# A nanobody on the loops of an EVE domain

The surface covered by this nanobody was mostly loops, with acidic side chains, a few aromatic rings, an arginine and a stretch of exposed backbone. It belonged to the target, an EVE domain-containing protein from Alphaproteobacteria. All structures and outcomes here were computed rather than measured, and real binding may differ.

Target sequence: MAFWLVKSEPEAFSWAQQLDHGVEPWTGVRNYQARNNLSAMKNGDLALFYHSVSEKRIVGVVEVVREAYPDPTAEDPRWVCVDVKAMGAFAHPVSLADIKADPALAEMALLKQSRLSVAPVTETEFRHLTQIGGWTRP

Starting nanobody: EVQLVESGGGVVQPGGSLRLSCAASGFTFSSHLMAWYRQAAGIERELIASIYRVGTAAYVDSVKGRFTISRDNSENTMYLQMNSLRAEDTGLYYCARIAQRDIVVQYWGQGTLVTVSS

Backbone model:
Amino acid sequence: MAFWLVKSEPEAFSWAQQLDHGVEPWTGVRNYQARNNLSAMKNGDLALFYHSVSEKRIVGVVEVVREAYPDPTAEDPRWVCVDVKAMGAFAHPVSLADIKADPALAEMALLKQSRLSVAPVTETEFRHLTQIGGWTRP
Amino acid sequence: EVQLVESGGGVVQPGGSLRLSCAASGFTFSSHLMAWYRQAAGIERELIASIYRVGTAAYVDSVKGRFTISRDNSENTMYLQMNSLRAEDTGLYYCARIAQRDIVVQYWGQGTLVTVSS
């Protein structure tokens, strides 16, 4: 099982919309590193849902339920998406400021590659963040 | 050929209303995330509202409760109903088709001007 972080601007697609939809194709990735990370995902992998830009905080967890396939919103077949399922909200959303202040999270890709919309997260980082945020697997 | 054509802009008084339209062609409209952006003089275009393919909408705080985005997939048209208009809503309004996760505007319309003045 691998762990990830996926970014979404809440004005474009929010956690509330993810909950309402349940399962959502994660389309619209147009960065090669992010695309390669999507291609590496396996069914059952978990990803932190991060509200970017206006909020800058982790708000929930999604599970990969369909591995990479061509992104139907792209005219170019090099772009892929996965399907993700909502797996519950953080009781206490964890802000970027909180992450920056935490020495246990200092090496997170979120901090080191701020423009990367799909990033790897270590198991240690994931467990630490879910403990802080009060999330448990449903 | 992808085309996005806005209409419905004009001059209104503060507190007034306008309805913008965006006619889309050249792609499967119903399959795409669509959005309205606005640009005030000297400022970069900003996302103000987006609408998912099945009609679920999101808004920036400055327009919540005043603006309503909608779409009619059978007419390949997106709308923006703007109520309780304020002077700071003045600007050029663009229809956009966006790639939502990396926030890349794939196609822009030409823009329609909204002026809110007394």

Residues are numbered sequentially along each chain, not by an antibody scheme. Each trial was built on, and compared with, the best design up to that point, called the parent sequence.

## CDR3 and a neighbouring loop

In trial 1, the binder carrying R101→T was predicted to bind less well than the parent sequence. In the binder's third binding loop, CDR3, R101 had rested against target W26 and hydrogen-bonded to the backbone of target T27. Threonine probably lacked the reach to cover the tryptophan, though the variant could not be placed reliably.

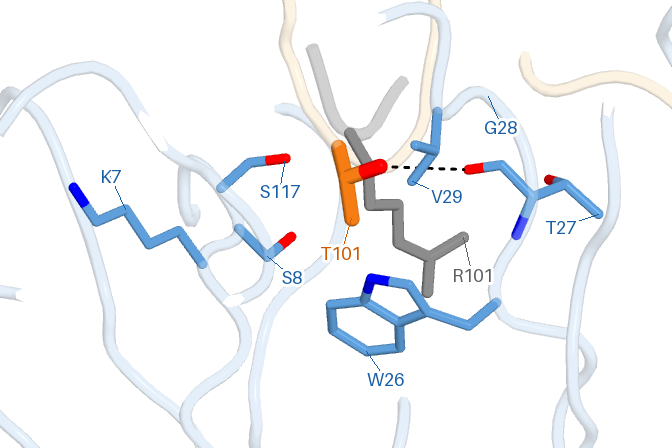
R101→T near target W26, T27 and G28, with the old side chain in gray, the new one in orange and target residues in blue. These views use one predicted model apiece and draw its polar contacts as dashes; the discussion ignores those that don't recur across predictions.

Trial 2 tried R101→I, and the model suggested lower affinity than before. No dependable bound structure emerged. Isoleucine is hydrophobic, but its short, branched side chain may have been a poor stand-in for arginine against target W26.

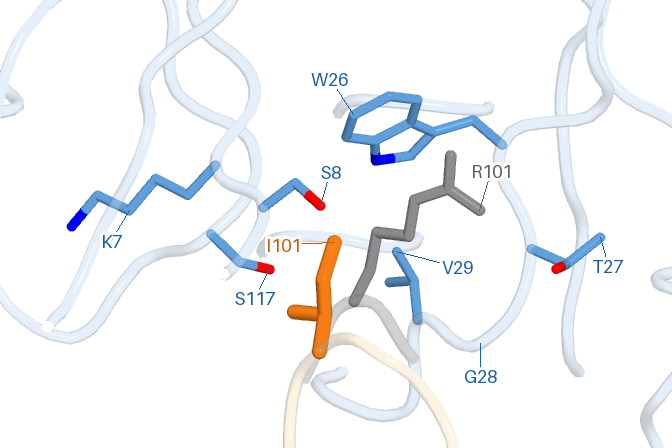
R101→I beside target W26, T27 and V29.

Introduced together in trial 3, I103→H and V104→W impaired predicted binding. These CDR3 residues had lain against target E9 and R30, respectively. The larger rings may have crowded the interface, but their placement was uncertain and neither substitution was tested alone.

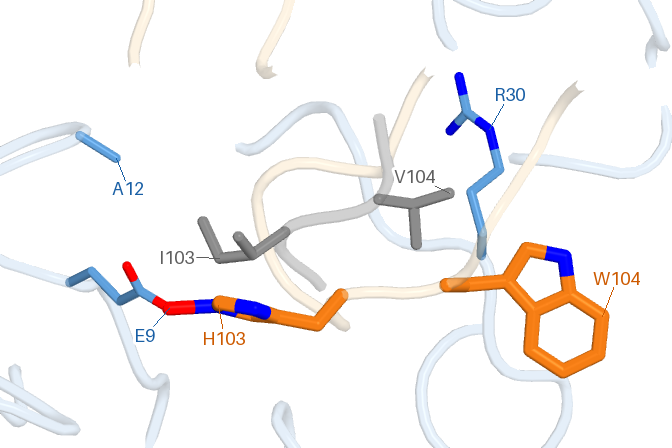
I103→H and V104→W with target E9, A12 and R30.

With R53→H in CDR2, the binder of trial 4 was expected to bind more weakly. Binder R53 had made no consistent contact with the target, and the variant's position was unresolved, so the contacts did not explain the loss.

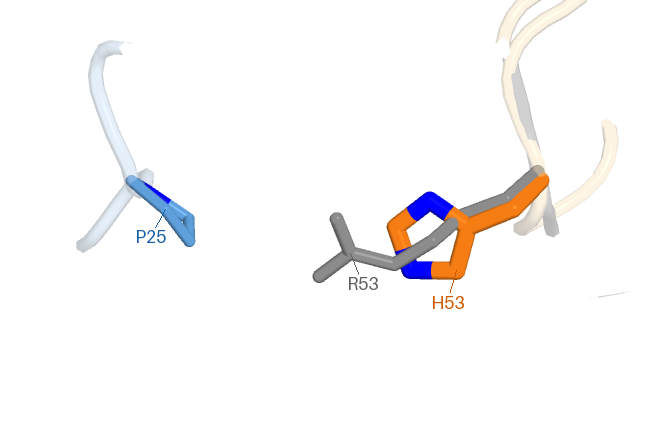
R53→H near target P25, with the variant laid onto the earlier design's pose.

For trial 5, the model suggested that I98→G lowered affinity. This CDR3 isoleucine had no regular partner on the target. Glycine may have loosened the loop, although there was no trustworthy complex in which to check that idea.

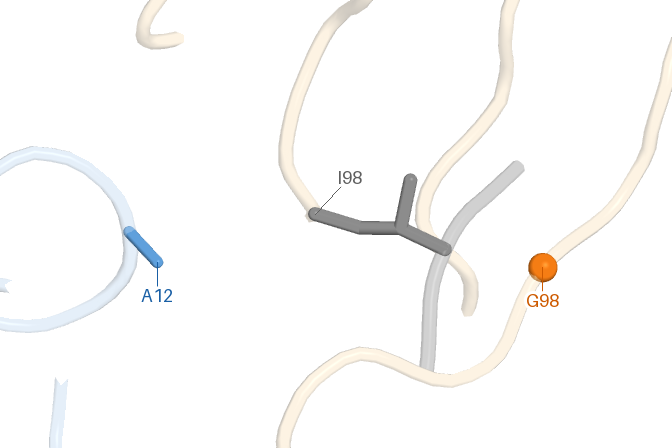
I98→G shown with target A12.

In trial 6, R101→A weakened predicted binding. Alanine removed most of the side chain that had met target W26 and T27, and the binder's placement became uncertain. Those contacts seemed costly to give up with nothing in return. The starting design remained the parent sequence.

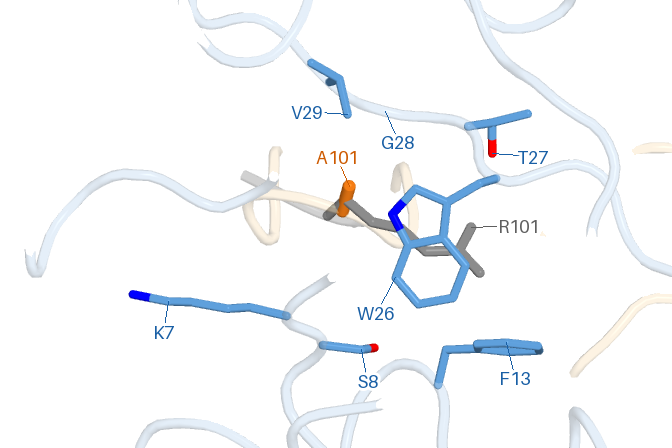
R101→A among target F13, W26, T27 and G28.

## CDR2 beside the target helix

Carrying V54→Y, the binder of trial 7 was predicted to bind better. Valine had made no lasting contact from this CDR2 position, whereas the longer tyrosine reached H21 in a target helix, plausibly extending the interface.

Elsewhere, binder V2 settled against target E75 and binder R101 against target G28. Hydrogen bonds from binder R101 to target T27 and from binder D102 to target G28 were lost. This variant became the parent sequence.

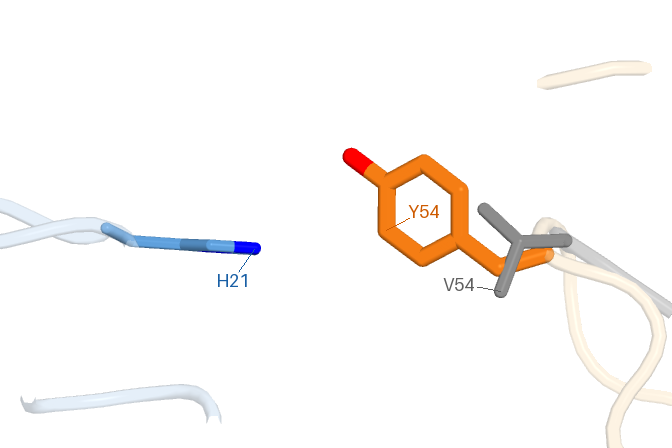
V54→Y beside target H21, with the old binder laid onto the new pose.

## CDR1 and CDR3 along the target loops

Trial 8 combined H32→Y with R101→I and left modelled affinity far lower. Binder H32, in CDR1, had touched target T73. Binder R101 had lain across target W26, G28 and V29, with a backbone hydrogen bond to G28. The variant had no reliable placement. Isoleucine had already done poorly alone, but the share owed to H32→Y could not be separated.

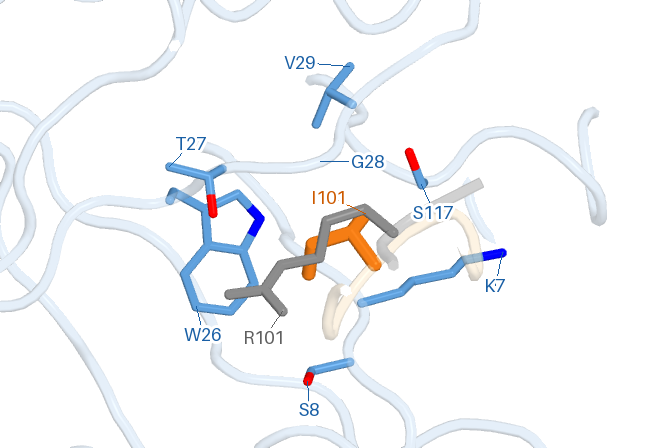
R101→I with target W26, G28 and V29.

When introduced in trial 9, R97→L greatly impaired predicted binding. From the base of CDR3, R97 had formed a salt bridge with target E75 and a hydrogen bond to the backbone of target T73. A leucine side chain can make neither, which probably explained why no convincing complex was found.

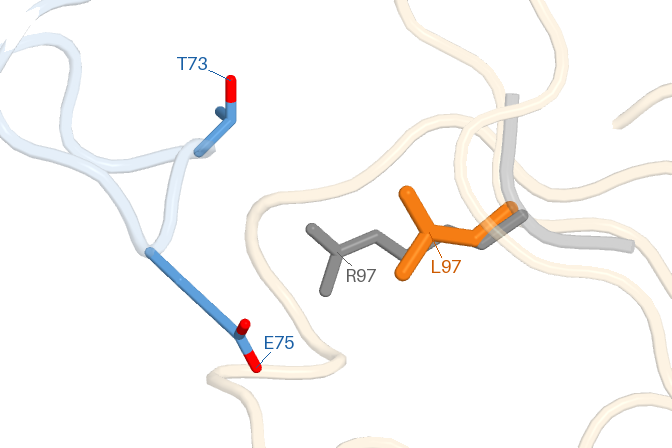
R97→L next to target T73 and E75.

Trial 10 revisited R101→T, now alongside binder Y54, and the variant was expected to bind far less well. The model could not settle on a bound arrangement. Shortening the side chain that covered target W26 again appeared costly as a lone change.

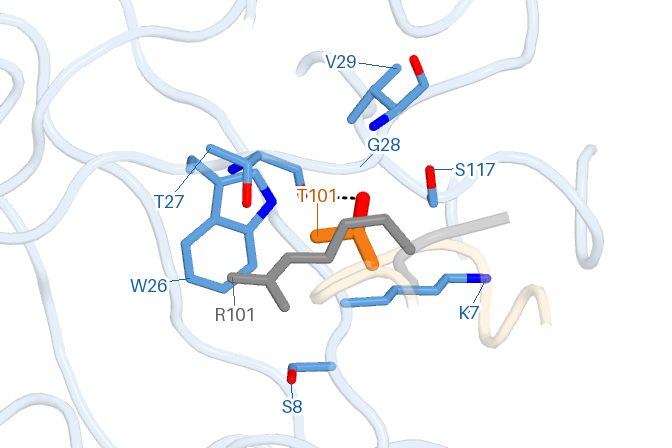
R101→T beside target W26, T27, G28 and V29.

In trial 11, the model suggested that R101→L left affinity much lower than before. Leucine branches farther from the backbone than threonine or isoleucine, yet its complex was also uncertain. Hydrophobic bulk alone apparently could not replace arginine's long, charged side chain beside target W26.

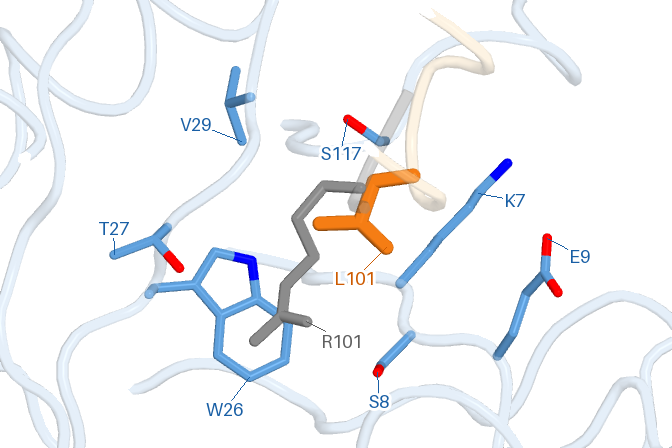
R101→L near target W26, T27 and V29.

Introduced together in trial 12, R101→T and Q106→E improved predicted binding. Binder T101 gave up target W26, but kept the contacts with target G28 and V29 and hydrogen-bonded to the backbone of target T27. Farther along CDR3, Q106 had only grazed target R30 and T73, while E106 formed a salt bridge with that arginine. Binder D102 regained its backbone bond to target G28, and binder I103 its contact with target E9.

This variant differed from that of trial 10 only by Q106→E, so the glutamate made the difference when threonine was present. Its salt bridge may have anchored the loop well enough for the shorter residue to fit. Whether threonine itself helped was not tested. Both substitutions entered the parent sequence.

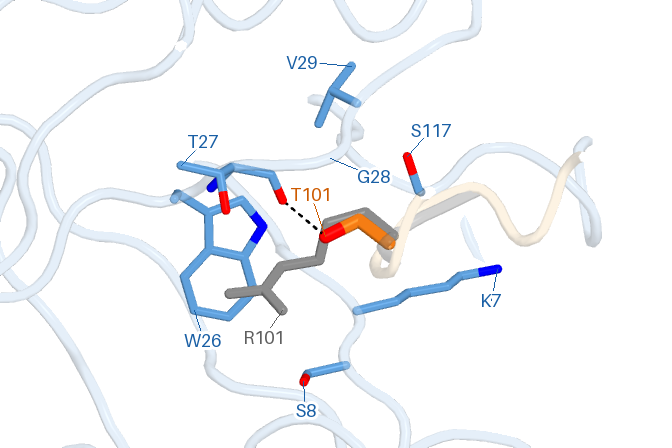
R101→T with target T27, G28 and V29.

## Contacts across the three binding loops

With G26→S and R53→Y, the binder of trial 13 was predicted to bind more weakly. In CDR1, serine only brushed target E75, as glycine had. In CDR2, tyrosine lost the arginine's faint contacts with target A12, F13 and E24, and binder T56 left target E11. Removing a positive charge near this acidic patch may have hurt, but neither substitution was isolated.

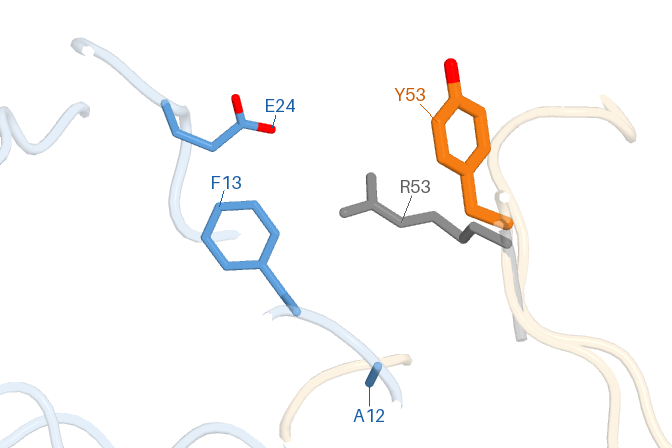
R53→Y near target A12, F13 and E24.

In trial 14, D102→G left computed affinity far lower. This CDR3 aspartate had hydrogen-bonded to target S117 and the backbone of target R30 and N31, while its own backbone paired with target G28. Aspartate is well suited to accepting bonds from backbone amides. Glycine removed that side chain and added flexibility, likely reasons why the binder could no longer be placed with confidence.

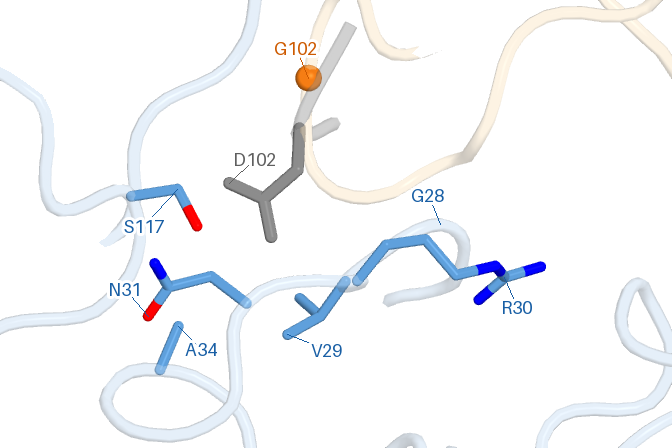
D102→G with target G28, R30, N31 and S117, the variant laid onto the earlier design's pose.

When introduced in trial 15, Y107→R had essentially no effect on predicted binding. At the end of CDR3, tyrosine had leaned on target E75 and hydrogen-bonded to it, and arginine made a salt bridge there instead. The exchange seemed roughly even, and the parent sequence kept Y107.

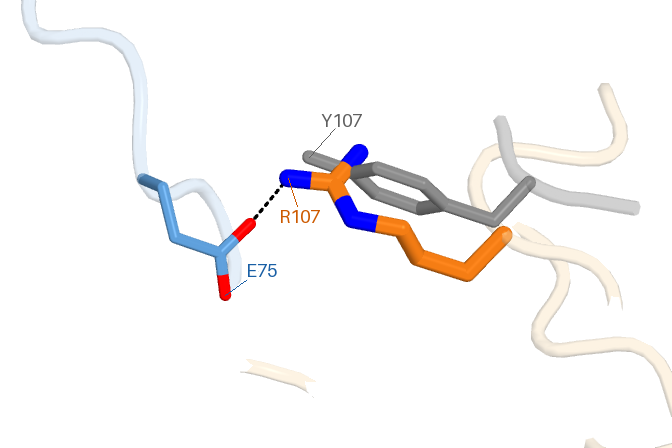
Y107→R beside target E75.

## CDR2 and the target's N-terminal region

Carrying Y52→N, the binder of trial 16 was predicted to bind far better. The CDR2 tyrosine had hydrogen-bonded to target E9 and rested on target E11 and A12. Asparagine stayed against A12 and hydrogen-bonded to its backbone and to target Q17.

Its neighbours changed partners too. Binder Y54 gained contact with target F13 and a hydrogen bond to target E24, and binder T56 traded target E11 for a bond to target Q17. In CDR3, V104 lost touch with target R30. The smaller residue probably let CDR2 sit more snugly against the helix, and the substitution was kept.

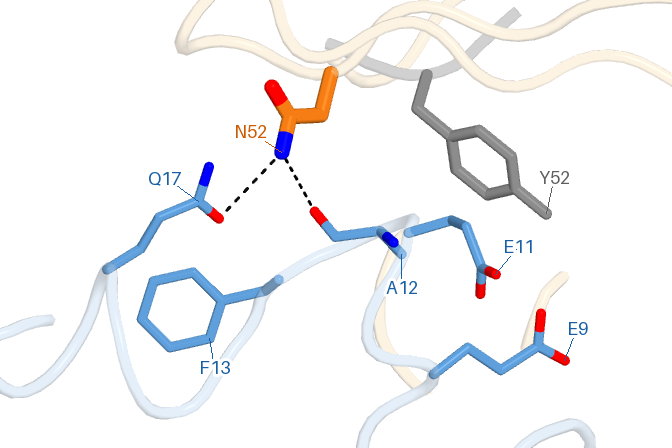
Y52→N among target E9, E11, A12, F13 and Q17.

## The interface as a whole

The best design overall came from trial 16. It carried Y52→N, V54→Y, R101→T and Q106→E, had a confidently modelled interface, and was predicted to bind far better than the start.

Final nanobody: EVQLVESGGGVVQPGGSLRLSCAASGFTFSSHLMAWYRQAAGIERELIASINRYGTAAYVDSVKGRFTISRDNSENTMYLQMNSLRAEDTGLYYCARIAQTDIVVEYWGQGTLVTVSS

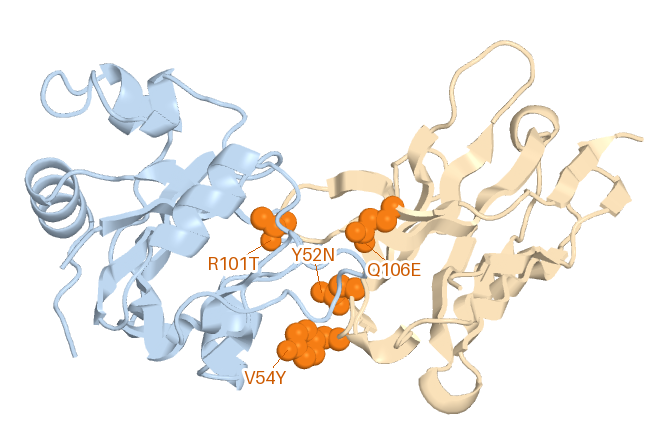
The final complex, with the target in pale blue, the binder in pale orange and side chains that differ from the start as orange spheres.

In the binder's CDR3, the predictions favored matched polar partners: arginine at 97 for target E75, aspartate at 102 for the exposed target backbone and S117, and glutamate at 106 for target R30. Threonine served at binder position 101 only alongside that glutamate; without it, arginine beat every replacement tried. Binder position 107 accepted either tyrosine or arginine.

In CDR2, they favored a small polar asparagine at 52 and a tyrosine at 54 that could reach the target helix. Between them, binder R53 ended up in a salt bridge with target E24.

The predictions argued against stripping the charged side chains from binder positions 97 and 102, replacing R53, or putting glycine at 98. Larger rings at binder positions 103 and 104 were also disfavored, at least as a pair.